Interface edits in a minibinder against a Dictyobacter WXG100 protein

The binder covered a long, largely hydrophobic surface of a WXG100 family type VII secretion target from Dictyobacter. Helices formed most of this surface, with acidic side chains among the nonpolar ones, and a short strand lay at one end.

Target sequence: MSSASNTPVTATAAGGSINITDLGGLHYSLNQLLRIQGELQSLIDHDLPMLNNALTASVNGTTVNAYINNYSTWLHAVTSVSSDMQALFNYLNPIVAAVDNTLGY

Starting minibinder, 80 residues: MNFSKKKIRNLYRKGVVQLSVILGIDDPEEVAEYVESSDDPDDPDDPDDPDDPDVIQAIIGIKLLKPVKVIKKILDIIDD

The two are predicted to dock like this:
């Protein structure tokens, strides 16, 4: 059975108002955000270093050197996104909790 | 602390830029179209196991796609 409907919600937080067009969808998306951030962090902490070590140990030459030179840039990119996802969750989760509390949920 | 949809929009745009870097696509608008092409932010993957080790960059880009899509969906749910 589906949760709360598509009814828009307006709430006041930190000196401003927030319009949420789909509160149930926002809850779902915040939970996805947290889970997917964890998956991305695991890629950063485990999968990418393992792949990089395997490639640099097994292959030499111009192609591998181009990969090695770009690896740091790519790692920075995914790390930046992972950090931003965590910041976004930390930013929105208390606001949504306050909205739930105001509505009696 | 003040809520700002602009902060969320900025995080999305940063994500699109990072995805474009990994995919090797110079135009972030092309990447944004790719991000927006899916109906569901978490469609079931069609996991054809990649047998092509030469596509490491594309695989990393695919792994960043879900993060950027979920940020976009959150941005769209919140209206100011």
């Amino acid at each position: 059975m589906s949760s709360a409907s598509n009814t828009p919600v307006t709430a006041t937080a930190a000196g401003g108002s927030i319009n949420i067009t789909d509160l149930g969808g926002l809850h779902y998306s915040l939970n996805q955000l947290l889970r997917i951030q964890g998956e991305l962090q695991s890629l950063i902490d485990h999968d990418l270093p393992m792949l990089n070590n395997a490639l640099t140990a097994s292959v030499n030459g111009t192609t591998v050197n181009a990969y090695i030179n770009n690896y740091s840039t790519w790692l920075h990119a995914v790390t930046s996104v992972s950090s931003d996802m965590q910041a976004l969750f930390n930013y929105l989760n208390p606001i949504v909790a306050a909205v739930d509390n105001t509505l009696g949920y | 602390m003040n809520f700002s949809k602009k902060k969320i929009r900025n995080l999305y745009r940063k994500g699109v830029v990072q995805l474009s870097v990994i995919l090797g696509i110079d135009d972030p608008e092309e990447v944004a179209e790719y991000v927006e092409s899916s109906d569901d932010p978490d469609d079931p993957d069609d996991p054809d196991d990649p047998d092509d080790p030469d596509v490491i960059q594309a695989i990393i880009g695919i792994k960043l796609l879900k993060p950027v899509k979920v940020i976009k969906k959150i941005l769209d749910i919140i209206d100011d």

The binder's helix 3 ran along the site from target Trp74 to Leu26, while its helix 1 and N-terminal loop covered the stretch from target Ala77 to Ile95. Every structure and outcome described here was predicted computationally, and binding was never measured. A script chose the edits, and each step was built on and compared with the best design so far.

Step 1 was I8D + I56L + L64K + D79N. Binder Ile8 had touched target Leu88 and Leu92, Ile56 target Leu51 and Leu55, and Leu64 target Leu40, Val78 and Val81; Asp79 had shared a backbone hydrogen bond with target Asn19. The set was predicted to destabilize the complex greatly, and the binder could not be placed reliably. Two charges entering hydrophobic contacts were a likely cause, although neither was tested alone.

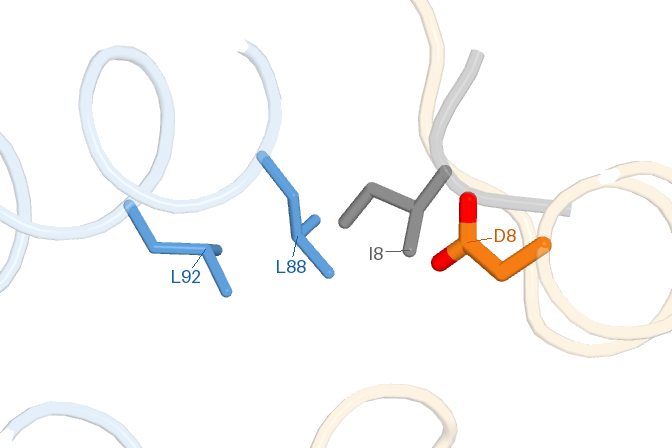
I8D beside target Leu88 and Leu92, with the old side chain gray, the new one orange and target residues blue. Only one of the repeated predictions is pictured each time, with dashes for its possible hydrogen bonds; the description keeps to bonds found in a majority of the models.

In step 2, N2H + I60P changed binder Asn2, which had a backbone hydrogen bond to target Tyr91, and Ile60, which lay against target Leu48 and Trp74. A large destabilization was predicted, with no dependable binding geometry. Proline lacks the amide hydrogen that helices rely on and may have distorted helix 3.

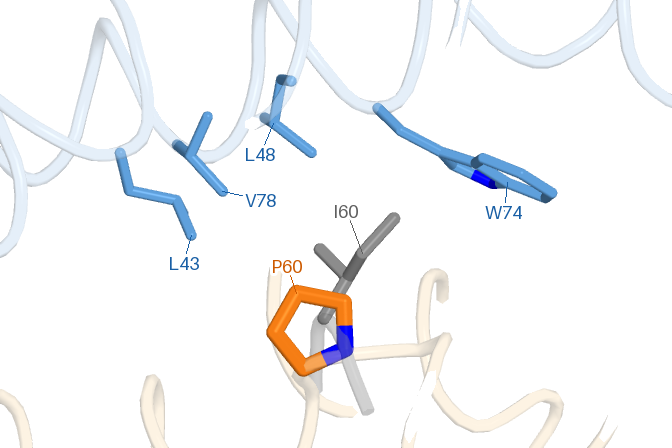
I60P overlaid on the earlier pose, with target Leu43, Leu48, Trp74 and Val78.

Step 3, K63L + D79T, replaced binder Lys63, which rested on target Leu43, and Asp79, the backbone partner of target Asn19. The pair was predicted to destabilize the complex severely. The binder's position became uncertain, and the earlier contacts offered no clear explanation.

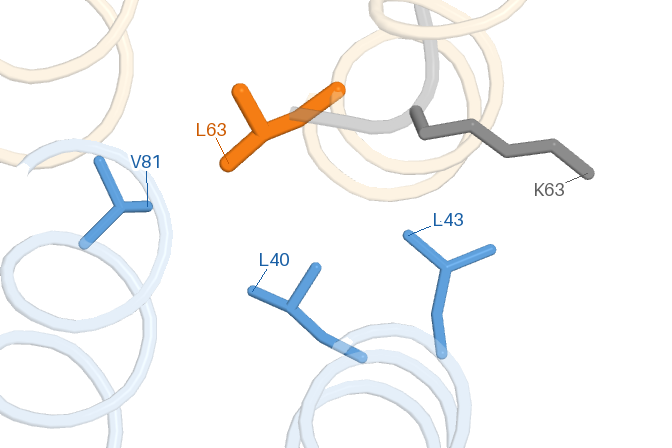
K63L with target Leu40, Leu43 and Val81.

Step 4 introduced L11V + D46E. Binder Leu11 had contacted target Asp84 and Leu88, whereas Asp46, in a binder loop, had no consistent partner. The edits were predicted to stabilize the complex and were carried forward. Val11 retained only target Asp84, Glu46 remained unengaged, and binder Met1 reached target Ala14. The smaller valine may have let helix 1 settle differently, but its effect was not isolated.

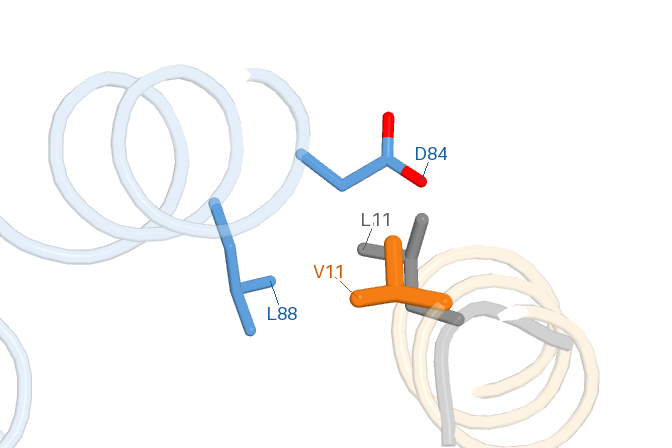
L11V with target Asp84 and Leu88.

Step 5, N2W + K63I, altered binder Asn2, hydrogen-bonded to target Tyr91, and Lys63, next to target Leu43. The prediction was a much less stable complex. Trp2 found no lasting contact, Ile63 met target Asp47 and Leu51, and binder Phe3 and Ile8 lost target Tyr91 and Leu88, respectively. These losses suggested that the bulky tryptophan had unsettled the binder's N-terminal end.

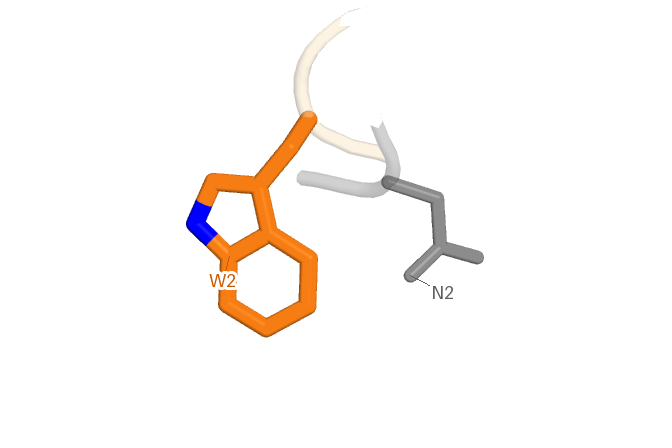
N2W, with the earlier binder overlaid on the new pose.

Step 6 paired I8M + K63N, at binder residues that had touched target Leu88 and Leu92 (Ile8) and target Leu43 (Lys63). It was predicted to destabilize the complex strongly and gave no trustworthy arrangement. Flexible methionine may have fitted the leucines less snugly, or short, polar asparagine may have covered target Leu43 poorly.

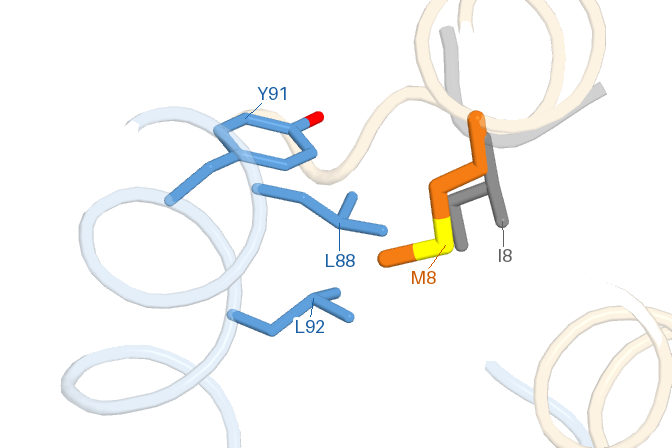
I8M overlaid on the earlier pose, with target Leu88, Tyr91 and Leu92.

Step 7 comprised K7N + Q18I + L64V + K73T. Binder Lys7 had lain against target Tyr91, Gln18 against target Ala77 and Val81, and Leu64 against target Leu40, Val78 and Val81; Lys73 had only grazed the target. Together the edits were predicted to destabilize the complex greatly. The binder shifted, and although Ile18 kept both partners, Asn7 lost the tyrosine and Val64 scarcely reached target Val78. Shortening these two side chains probably removed useful packing.

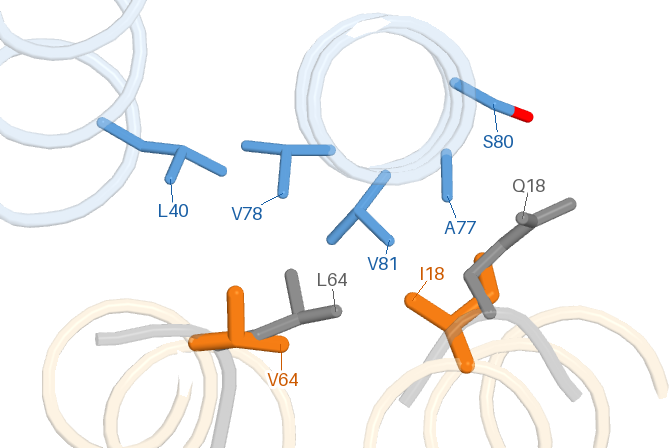
Q18I + L64V with target Leu40, Ala77, Val78, Ser80 and Val81.

Step 8 was P53H + K66M + V70K + K73T. Binder Lys66 had touched target Ile36 and formed a salt bridge with Glu39, close to the like charge of Arg35. Binder Val70 had sat among target Gln32, Leu33 and Ile36, while binder Pro53 and Lys73 made little or no contact. A large loss of stability was predicted, and no reliable placement emerged. Removing the salt bridge while putting a charge against nonpolar residues was a plausible cause.

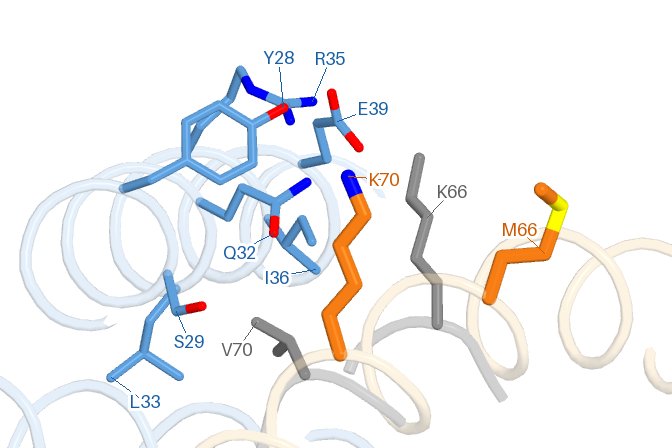
V70K + K66M overlaid on the earlier pose, near target Gln32, Leu33, Arg35, Ile36 and Glu39.

In step 9 the edits were N2D + K14Y + K66R + I77V. Binder Asn2 had bonded to target Tyr91, and Lys14 and Lys66 had formed salt bridges with target Asp84 and Glu39, respectively. Binder Ile77 had made backbone hydrogen bonds to target Thr21 and touched Asp22, Gly25 and Leu26. The complex was predicted to be far less stable, with its geometry unresolved. Tyrosine could not have kept the salt bridge, although any of the edits may have contributed.

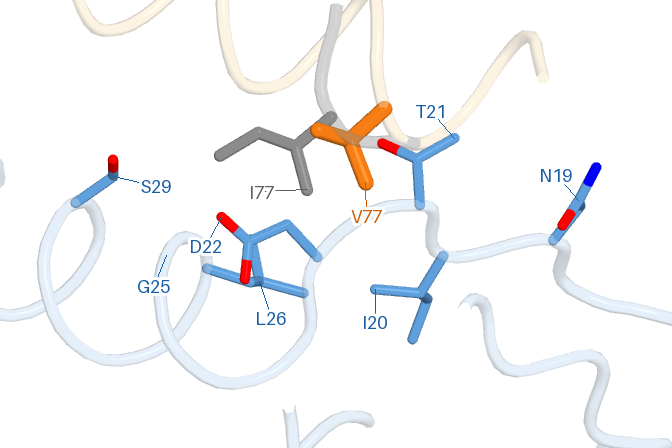
I77V overlaid on the earlier pose, near target Thr21, Asp22, Gly25 and Leu26.

Step 10, F3V + I78S, involved both ends of the binder: Phe3 had contacted target Ile18, Tyr91 and Ile95, and Ile78 target Leu26. It was predicted to destabilize the complex severely, leaving the binding mode uncertain. Both edits removed hydrophobic bulk that probably helped hold the ends down.

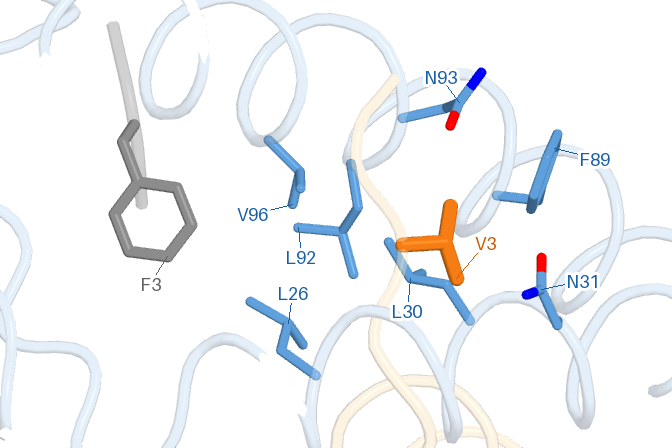
F3V overlaid on the earlier pose, with target residues including Leu26, Leu30, Phe89 and Leu92.

Step 11 combined F3L + S4L + I60Y + D76T. Binder Phe3 had touched target Ile18, Tyr91 and Ile95, and Ser4 had a backbone hydrogen bond to that tyrosine. Binder Ile60 had met target Leu48 and Trp74, and Asp76 had brushed target Thr21. Strong destabilization was predicted, without a credible placement. Losing an aromatic ring at position 3 or crowding one into position 60 could have been responsible.

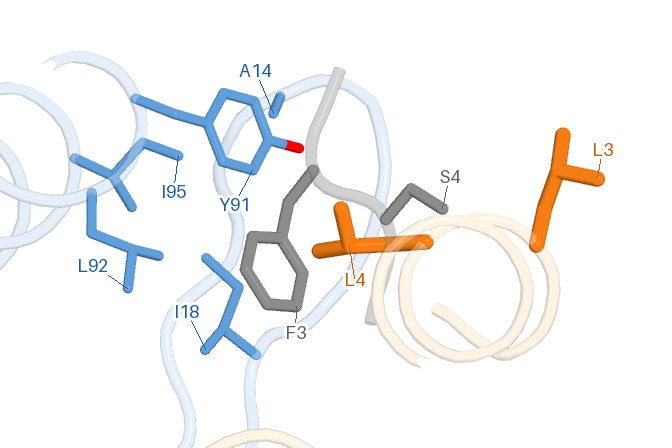
F3L + S4L overlaid on the earlier pose, with target Ala14, Ile18, Tyr91, Leu92 and Ile95.

Step 12 was I22W + I56V + D76Y + I77K. Binder Ile22 had touched target Trp74 and Ala77, and Ile56 target Leu51 and Tyr67. Binder Asp76 had skimmed target Thr21, to which binder Ile77 bonded while covering target Asp22, Gly25 and Leu26. The set was predicted to destabilize the complex greatly. Trp22 reached target Leu48, Leu51 and Trp74, and Lys77 added a salt bridge to target Asp22. However, the binder shifted, Val56 hardly met target Leu51, and binder Phe3 lost target Ile18 and Ile95. The local gains apparently did not repay the packing lost elsewhere.

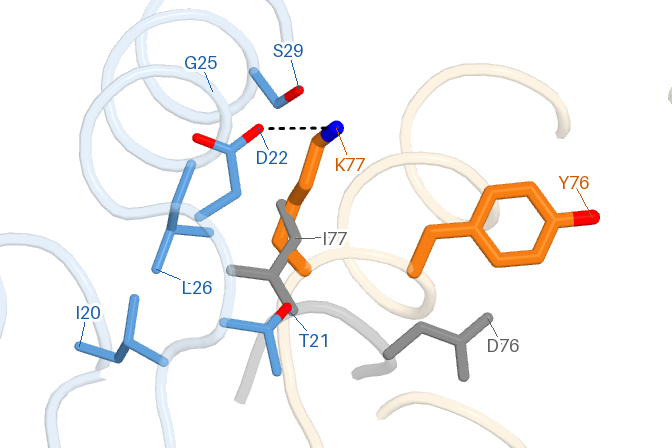
I77K + D76Y near target Thr21, Asp22, Gly25 and Leu26.

Step 13 introduced P67A + I77L into helix 3, where Pro67 had contacted target Ile36 and Met85, and Ile77 target Thr21, Asp22, Gly25 and Leu26. The pair was predicted to stabilize the complex and joined L11V + D46E in the best design so far. Ala67 kept target Met85, while Leu77 kept the backbone bonds to target Thr21 and the packing against Gly25 and Leu26. Binder Asp42 gained a salt bridge to target Arg35. Both new residues favor helices more than those they replaced, so a more regular helix 3 was a possible reason.

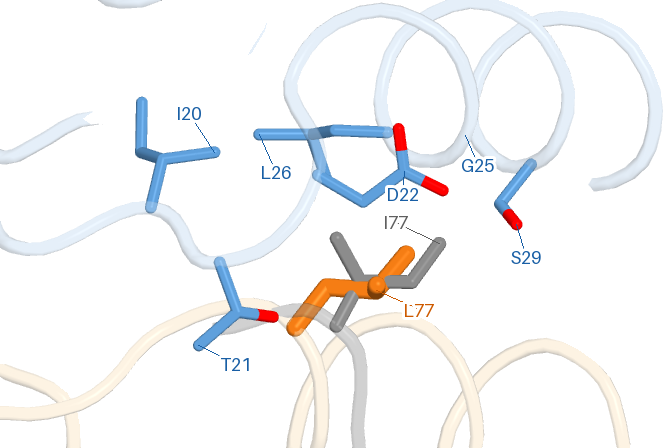
I77L near target Thr21, Asp22, Gly25 and Leu26.

Step 14 comprised I22V + I56M + K63I + D80N. Binder Ile22 had touched target Trp74 and Ala77, and Ile56 target Leu48, Leu51 and Trp74. Binder Lys63 had lain on target Leu43 and paired with Glu39, while binder Asp80 had no regular partner. A more stable complex was predicted, and all four edits were retained. Val22 kept target Trp74, Met56 added target Asp47, and Asn80 lightly touched the target strand. Ile63 gave up the salt bridge but packed against target Glu39, Leu40 and Leu43. Fuller nonpolar coverage may have helped, although no edit was isolated, and K63I had also appeared in the unfavorable step 5.

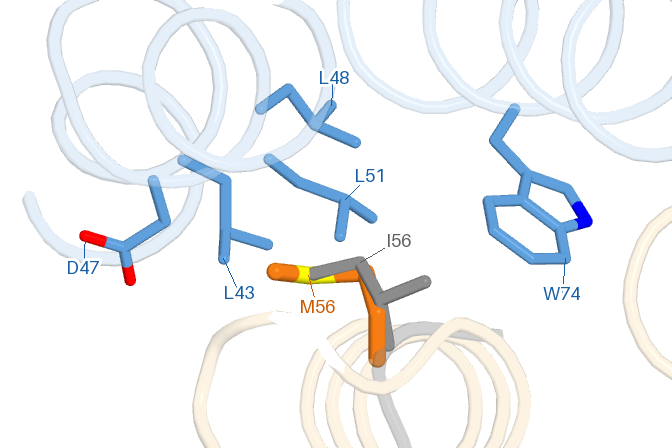
I56M with target Leu43, Asp47, Leu48, Leu51 and Trp74.

Step 15, R9L + Q18N, changed binder Arg9, which had no persistent contact, and Gln18, which lay against target Ala77, Ser80 and Val81. The edits were predicted to destabilize the complex and were dropped. Leu9 stayed unengaged, Asn18 kept target Ala77 and Val81 and hydrogen-bonded to Ser80, and binder Asp51 lost target Ala54. These contacts explained little, though asparagine's low helix propensity may have mattered.

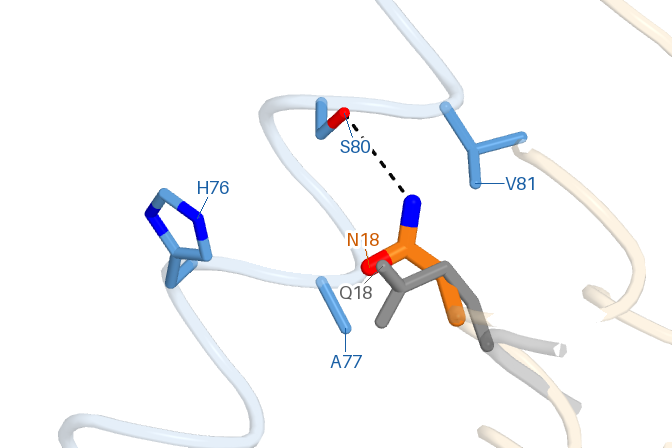
Q18N with target His76, Ala77, Ser80 and Val81.

In step 16, V11L + K14S replaced binder Val11, by then touching target Asp84 and Leu88, and Lys14, the salt-bridge partner of target Asp84. The pair was predicted to destabilize the complex. Leu11 kept only the aspartate, which Ser14 merely grazed. Binder Phe3 exchanged target Ile18 and Ile95 for Leu88, and binder Ser4 lost its bond to target Tyr91. The missing salt bridge probably contributed, and a cost from restoring leucine would agree with step 4.

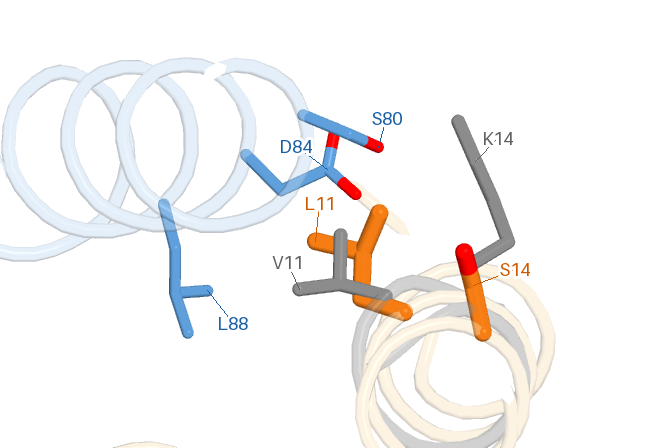
V11L + K14S with target Ser80, Asp84 and Leu88.

The best design overall came from step 14 and carried L11V + I22V + D46E + I56M + K63I + P67A + I77L + D80N. Its complex was predicted to be far more stable than the starting one, with a confidently modelled interface.

Final sequence: MNFSKKKIRNVYRKGVVQLSVVLGIDDPEEVAEYVESSDDPDDPDEPDDPDDPDVMQAIIGIILLKAVKVIKKILDLIDN

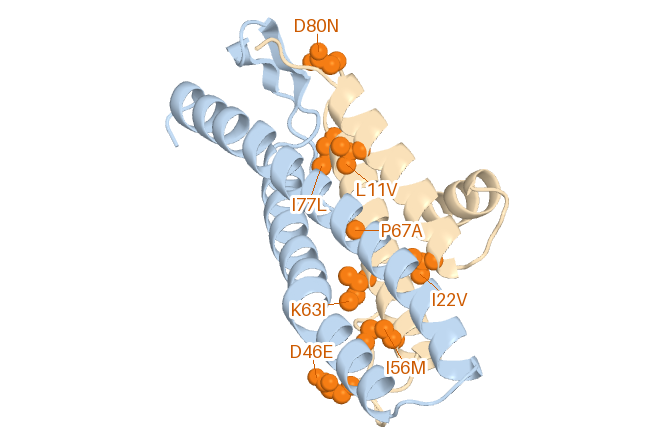
The whole final complex, with the target pale blue, the binder pale orange and side chains that differ from the start as orange spheres.

Overall, the predictions favored a continuous nonpolar face on binder helix 3: Met56 and Ile60 at target Trp74, Ile63 and Leu64 at target Leu40, a small Ala67 at target Met85, Val70 and Ile74 at target Leu33, and Leu77, with the adjoining Ile78, at target Leu26. Toward the binder's N-terminus, they favored aromatic Phe3 and long Lys7 against target Tyr91, branched Ile8 and compact Val11 at target Leu88, and Gln18 over target Val81. The preferred polar contacts were salt bridges from binder Lys14 and Lys66 to target Asp84 and Glu39, and backbone hydrogen bonds from the binder's ends to target Tyr91, Thr21 and Asn19.

Because edits always came in groups, these preferences remained inferences. The predictions disfavored variants that put charge at binder positions 8, 64 or 70, proline or tyrosine at 60, tryptophan at 2 or 22, or shorter side chains at 3, 7, 14, 64 or 78. They favored modest changes that preserved packing along the whole site over new contacts gained while the binder shifted out of place.